The site on Fur-regulated basic protein FbpA from Cytobacillus horneckiae posed a problem of mixed chemistry: a binder had to cover hydrophobic side chains while accommodating the acidic groups beside them. All structures here were predicted, and all binding outcomes were computed from them rather than measured.

Target sequence: MLNRSEKRLIIHDLLYLKNLKSRLPYGSKEKIDTLNEEISFIENIIQLHNMTQKEIQGYISFLQSNQNREYYYE

Starting minibinder, 84 residues: SRAAQIEFFRRHGRRLNIYIKAFGPVLEPLAPGASPQERRLFERLIRVVDRMRELVQRPASPEQAEELQRLFREARRLWRELAQ

The binder's first helix lay against target Leu9, Ile10 and Ile45, with binder Arg15 and Lys21 forming salt bridges to target Asp13 and Glu6, respectively. Its third helix met target Phe41 and Leu48. Every swap was made in the binder, on the running best.

Predicted affinity after swapping Ile18 to Leu, Val26 to Ala and Trp79 to Tyr was essentially unchanged. Leu18 kept the packing against target Glu6, Leu9 and Ile10, while position 79 traded target Leu48 for Phe41 and Asn44. The pose shifted, and binder Arg15 lost a hydrogen bond to the target backbone. The starting design stayed.

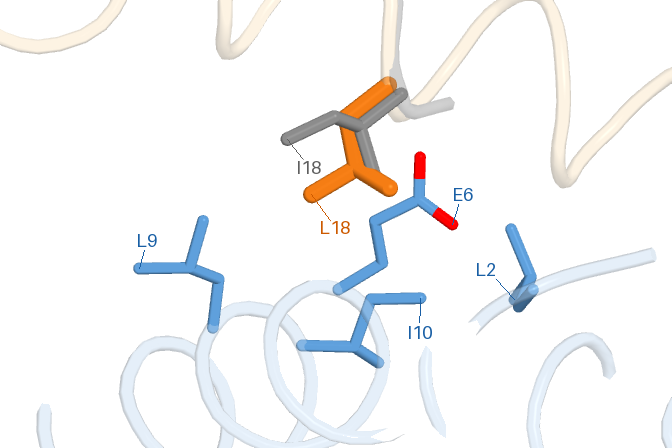
Ile18 to Leu, with the old side chain gray, the new one orange, and target Leu2, Glu6, Leu9 and Ile10 blue. Here and below, any dashes link polar atoms that lie close in one sampled model; the text goes by what most predictions agree on, which may be fewer bonds.

In the modelled complex, the design with Ile18 to Val, Phe23 to Leu, Val26 to Leu and Trp79 to Phe bound more favorably and became the running best. Leu26 packed against target Leu48, which valine had only grazed, and Phe79 added target Phe41 and Asn44. Val18 kept its partners, while Leu23 eased away from target Phe41. Better hydrophobic coverage may explain the gain, though no swap was isolated.

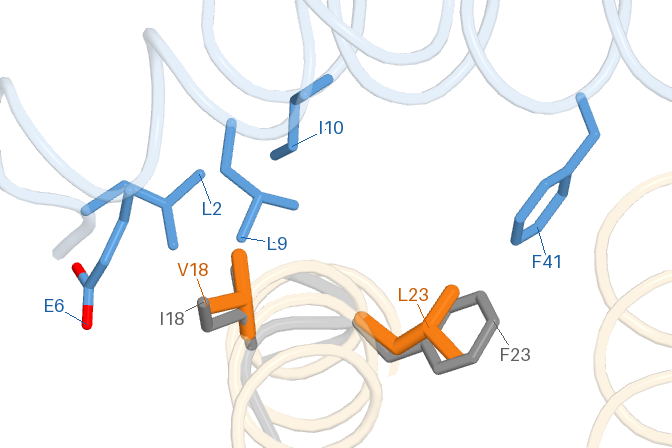
Ile18 to Val and Phe23 to Leu, with target Leu2, Glu6, Leu9, Ile10 and Phe41.

With His12 to Glu, Glu38 to Gln and Phe72 to Tyr, the binder was predicted to bind far more strongly, and all three swaps were kept. None of the new side chains held a steady contact, although Phe72 had touched target Phe41. Packing was redistributed, with binder Tyr19 settling against target Asp13 and binder Leu23 against target Ile45, but the contacts did not explain so large a gain.

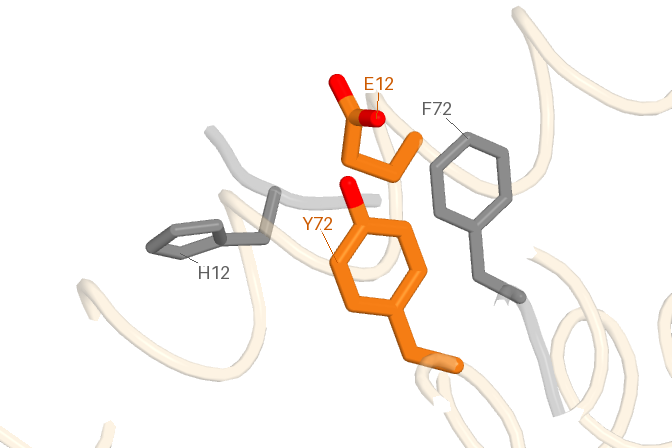
Phe72 to Tyr and His12 to Glu, with the old binder overlaid on the new pose.

Together, Leu26 to Ile, Val49 to Met, Gln64 to Ala and Ala83 to Arg disfavored predicted binding and were dropped. Arg83 added a salt bridge to target Glu38 and a hydrogen bond to the backbone of target Glu37. Ile26 still met target Leu48, and positions 49 and 64 lay off the interface, so the contacts left the loss unexplained.

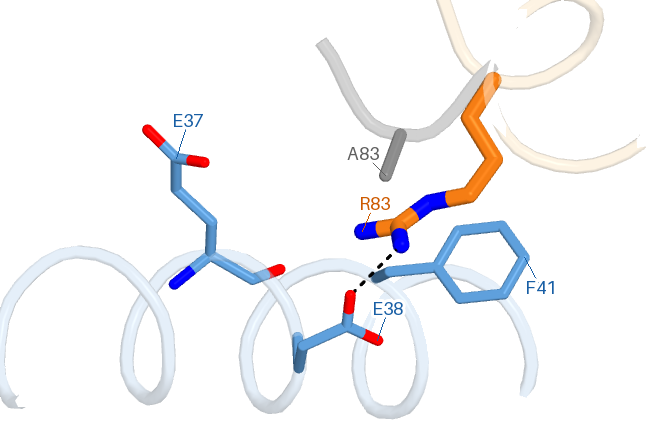
Ala83 to Arg, with target Glu37, Glu38 and Phe41.

The computed effect of Arg11 to Asp, Val18 to Trp and Lys21 to Tyr was a large drop in target engagement, with no reliable pose. Val18 had fitted against target Glu6, Leu9 and Ile10, where tryptophan may have been too bulky. Tyrosine also lacked the charge that had paired Lys21 with target Glu6.

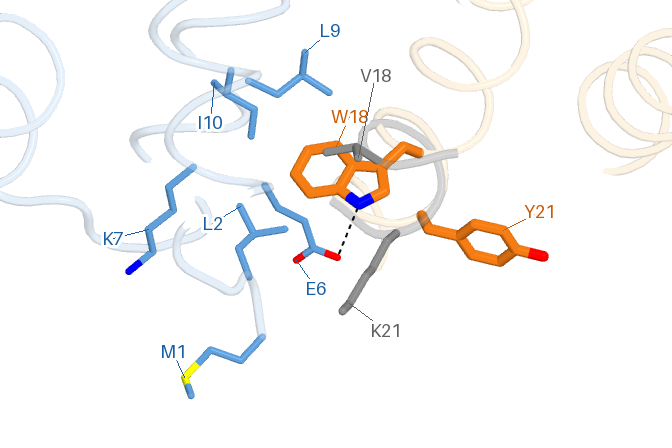
Val18 to Trp and Lys21 to Tyr, with target Met1, Leu2, Glu6, Leu9 and Ile10.

Built into the running best, Arg14 to Asn, Val18 to His, Tyr19 to Val and Phe79 to Met greatly loosened predicted binding and left the placement uncertain. Tyr19 had lain against target Ile10, Ile42 and Ile45 while hydrogen bonding to Asp13. Valine offered neither that reach nor a hydroxyl, one possible cause among several.

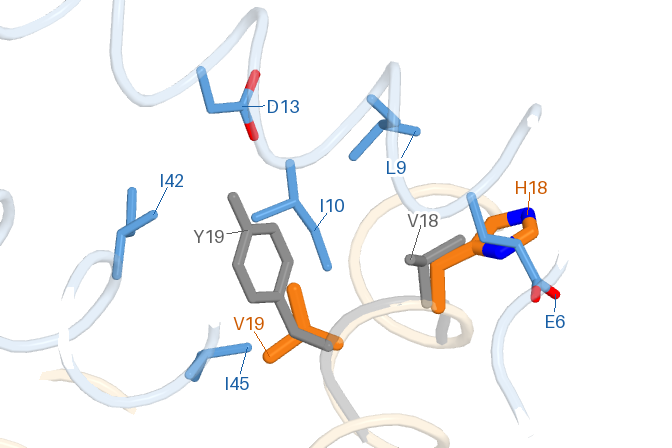
Val18 to His and Tyr19 to Val, overlaid on the earlier pose, with target Glu6, Ile10, Asp13 and Ile45.

Expected affinity after Arg14 to Gln, Arg15 to His and Leu82 to Trp was much reduced. His15 made a hydrogen bond to target Asp13 in place of the salt bridge, Gln14 lost the bond to the backbone of target Glu74, and Trp82 found no steady partner. Removing positive charge near the target's acids plausibly contributed.

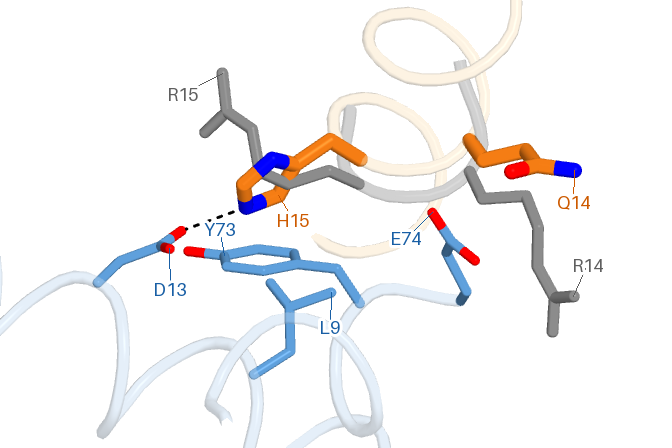
Arg15 to His and Arg14 to Gln, with target Leu9, Asp13, Tyr73 and Glu74.

In the modelled complex, Tyr19 to Ile alone made binding far less favorable, and no dependable pose emerged. Isoleucine was hydrophobic like the target isoleucines around Tyr19, but shorter and unable to hydrogen bond to target Asp13. Hydrophobicity alone appeared insufficient here.

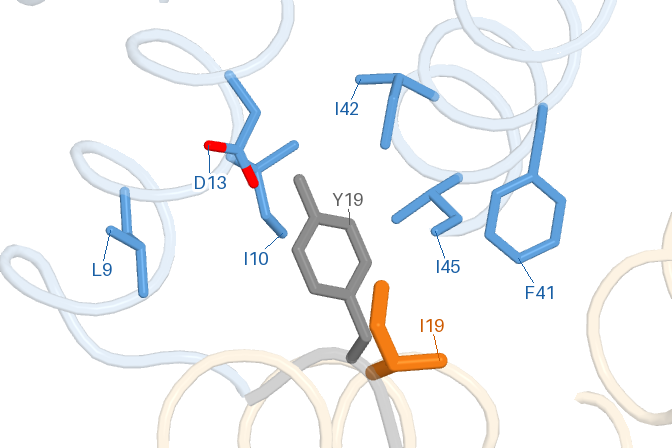
Tyr19 to Ile, with target Ile10, Asp13, Phe41, Ile42 and Ile45.

The design carrying Arg15 to Gly, Leu26 to Met, Arg76 to Glu and Ala83 to Leu was predicted to bind far less strongly. Glycine gave up the salt bridge to target Asp13 and may have weakened the first helix. Met26 only brushed target Leu48 and Leu83 lost target Phe41, so the cost could have been shared.

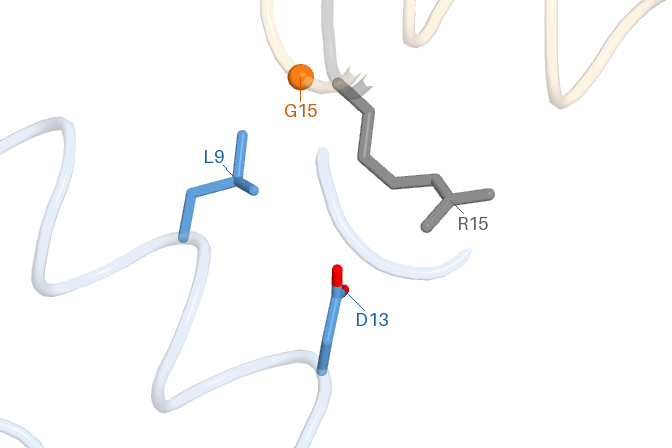
Arg15 to Gly, with target Leu9 and Asp13.

Combining Val18 to Pro, Tyr19 to Gly, Leu82 to Ile and Ala83 to Arg strongly disfavored computed binding, and the binder could not be placed with confidence. The tyrosine that had reached target Asp13 was gone, and adjacent proline and glycine probably destabilized the first helix.

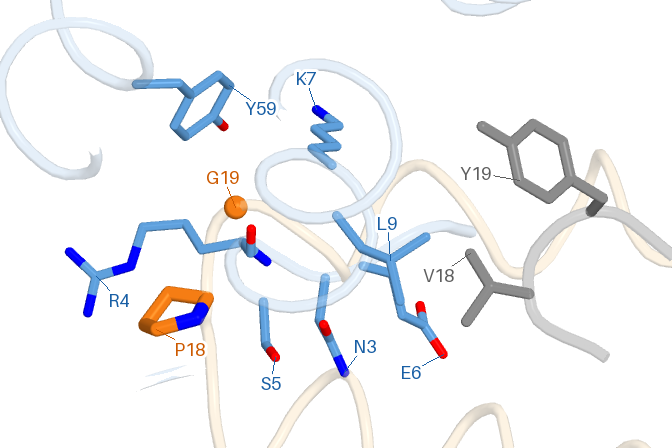
Tyr19 to Gly and Val18 to Pro, overlaid on the earlier pose, with target Asn3, Glu6, Lys7 and Leu9.

The predicted effect of Val18 to Glu, Tyr19 to Arg, Phe79 to Ile and Leu82 to Asn was sharply reduced engagement, without a trustworthy pose. In the old arrangement, Glu18 would have faced the like charge of target Glu6, and Arg19 would have brought a charge among target isoleucines, both likely costs.

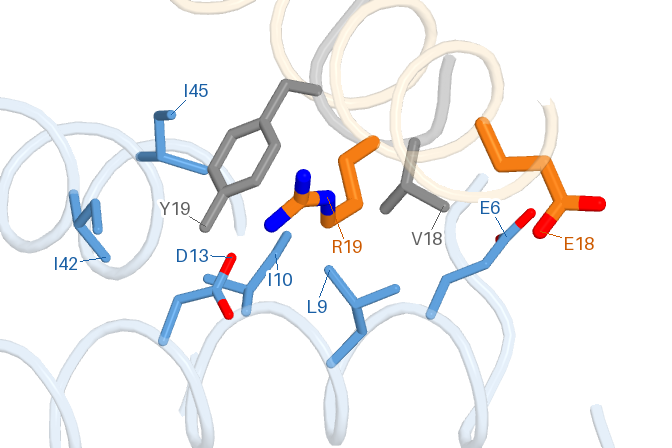
Tyr19 to Arg and Val18 to Glu, overlaid on the earlier pose, with target Glu6, Ile10, Asp13 and Ile45.

Introduced alone, Val18 to Pro greatly loosened modelled binding. Proline still touched target Glu6, Leu9 and Ile10, but binder Arg15 lost both its packing against target Leu9 and its salt bridge to Asp13. Lacking a backbone amide hydrogen, proline probably distorted the preceding helical turn.

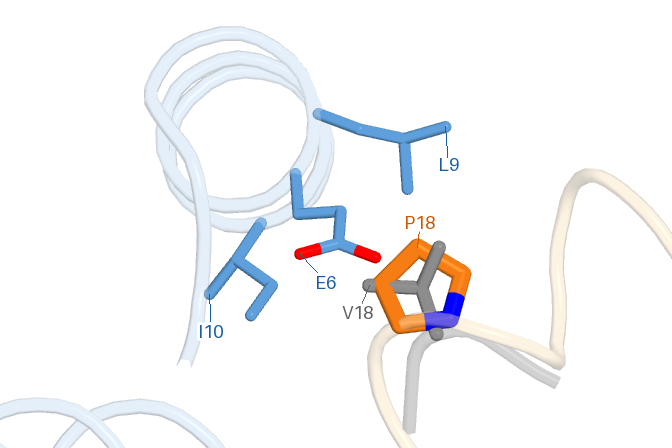
Val18 to Pro, with target Glu6, Leu9 and Ile10.

Predicted affinity after Arg11 to His, Tyr19 to Phe, Leu23 to Phe and Arg76 to Lys fell steeply, and the pose was uncertain. Arg11 and Arg76 had made little or no contact, which pointed toward the missing hydroxyl at 19 or the added bulk at 23, beside target Phe41 and Ile45.

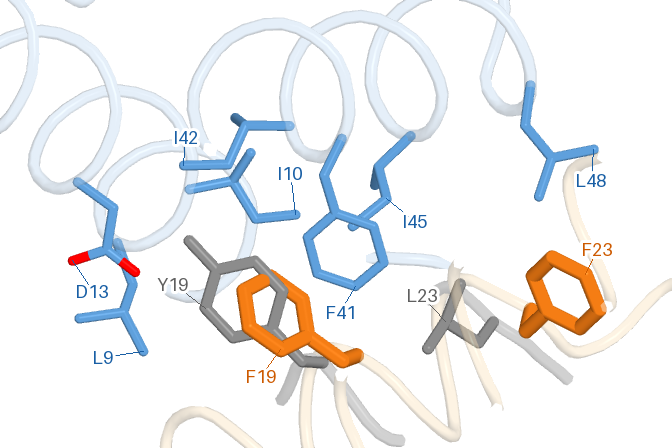
Tyr19 to Phe and Leu23 to Phe, with target Ile10, Asp13, Phe41, Ile45 and Leu48.

When modelled with the target, the design with Lys21 to Arg, Ala22 to Gly, Gly24 to Ala and Phe79 to Leu bound less favorably. Arg21 kept the salt bridge to target Glu6, Gly22 its backbone bond to target His49, and Leu79 the contact with target Phe41. Positions 21 and 22 both stopped packing against target Leu2, however, suggesting that their nonpolar contacts mattered too.

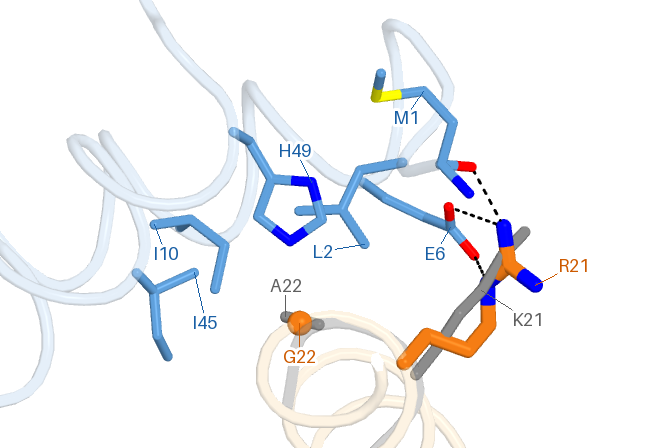
Lys21 to Arg and Ala22 to Gly, with target Met1, Leu2, Glu6 and His49.

With only Tyr19 to Phe, the binder was expected to bind far less strongly. The ring retained all its packing partners, and only the hydrogen bond to target Asp13 disappeared. This isolated the hydroxyl, which probably satisfied a carboxylate partly shielded from water by the ring.

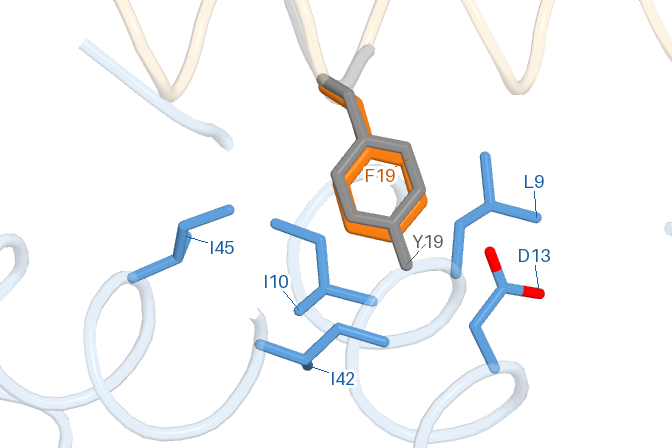
Tyr19 to Phe, with target Leu9, Ile10, Asp13, Ile42 and Ile45.

On its own, Ala83 to Arg at the end of the third helix favored predicted binding and was carried forward. The longer side chain kept target Phe41 and also lay against target Glu38, where its charge may have helped even without a salt bridge. The earlier losses involving this swap therefore probably arose from its companions.

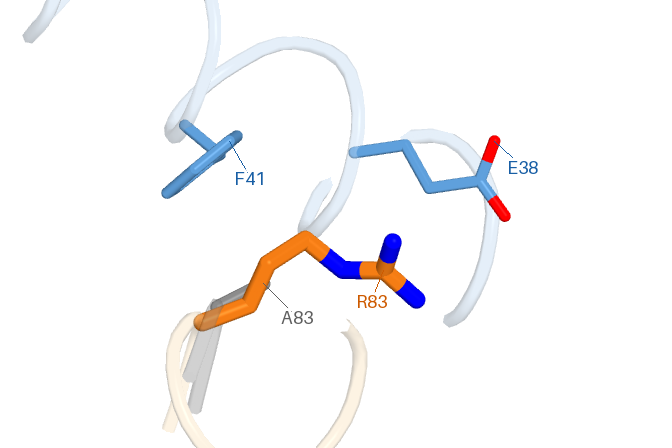
Ala83 to Arg, with target Glu38 and Phe41.

The computed effect of Tyr19 to Glu, Ala22 to Gly, Pro25 to Leu and Phe42 to Met was far weaker engagement, with no settled placement. Glu19 would have set a negative charge beside target Asp13, likely replacing a hydrogen bond with repulsion, and Gly22 lacked the methyl that had met target Leu2.

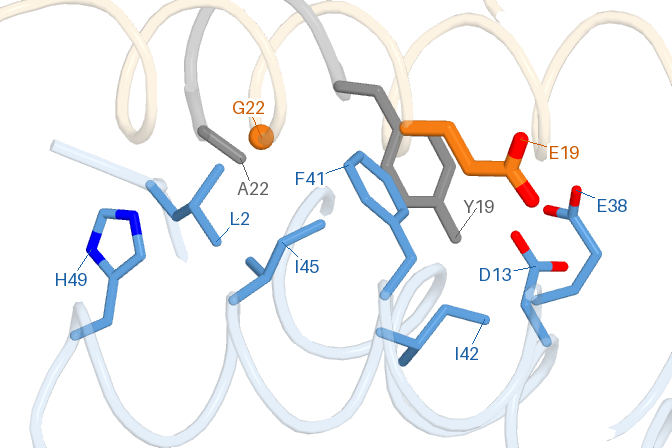
Tyr19 to Glu and Ala22 to Gly, with target Leu2, Asp13, Phe41, Ile45 and His49.

Added to the running best, Phe8 to His, Glu43 to Asp, Arg44 to Glu and Gln64 to Ala tightened predicted binding and were kept. None of these positions steadily touched the target before or after. Binder Tyr19 exchanged target Ile45 for Phe41 and Ile42, binder Ala22 gained packing against target His49, and binder Arg83 lost its contacts. The benefit was presumably indirect, and its source remained unclear.

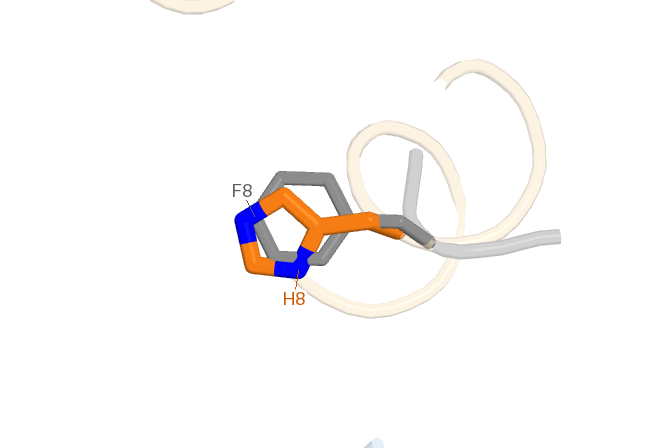
Phe8 to His, with no target residue near enough to be drawn.

That design was the best overall, with far better predicted binding than the start. It carried His8, Glu12, Val18, Leu23, Leu26, Gln38, Asp43, Glu44, Ala64, Tyr72, Phe79 and Arg83.

Final sequence: SRAAQIEHFRREGRRLNVYIKALGPLLEPLAPGASPQQRRLFDELIRVVDRMRELVQRPASPEAAEELQRLYREARRLFRELRQ

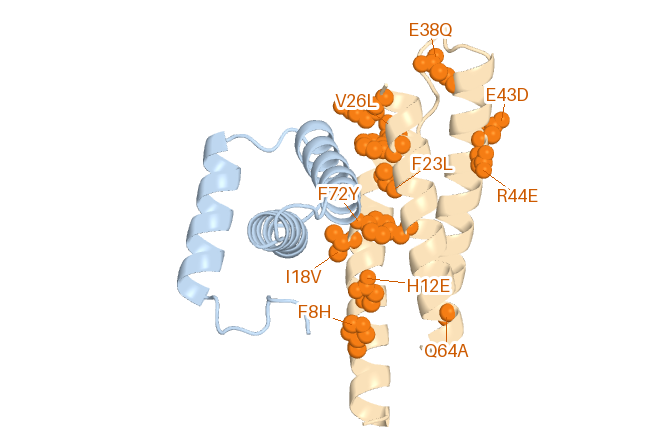
The final complex, with the target pale blue, the binder pale orange and side chains that differ from the start as orange spheres.

The predictions favored an intact first helix presenting Tyr19, its ring against the target's hydrophobic patch and its hydroxyl on target Asp13, with binder Arg15 pairing with the same acid. Around them, mostly on evidence from combined swaps, they favored a modest aliphatic residue at 18, lysine at 21 for target Glu6 and Leu2, alanine at 22, and leucines at 23 and 26 for target Phe41, Ile45 and Leu48. On the third helix, binder Tyr72 and Phe79 covered target Phe41 in the final model, while binder Arg76 and Arg80 paired with target Glu37. Arginine at 83 also helped, although its contacts did not persist. The clearest things to avoid were proline at 18 and replacing Tyr19, even with phenylalanine. Bulk or charge at 18 and loss of Arg15 also appeared unfavorable, though neither was tested alone.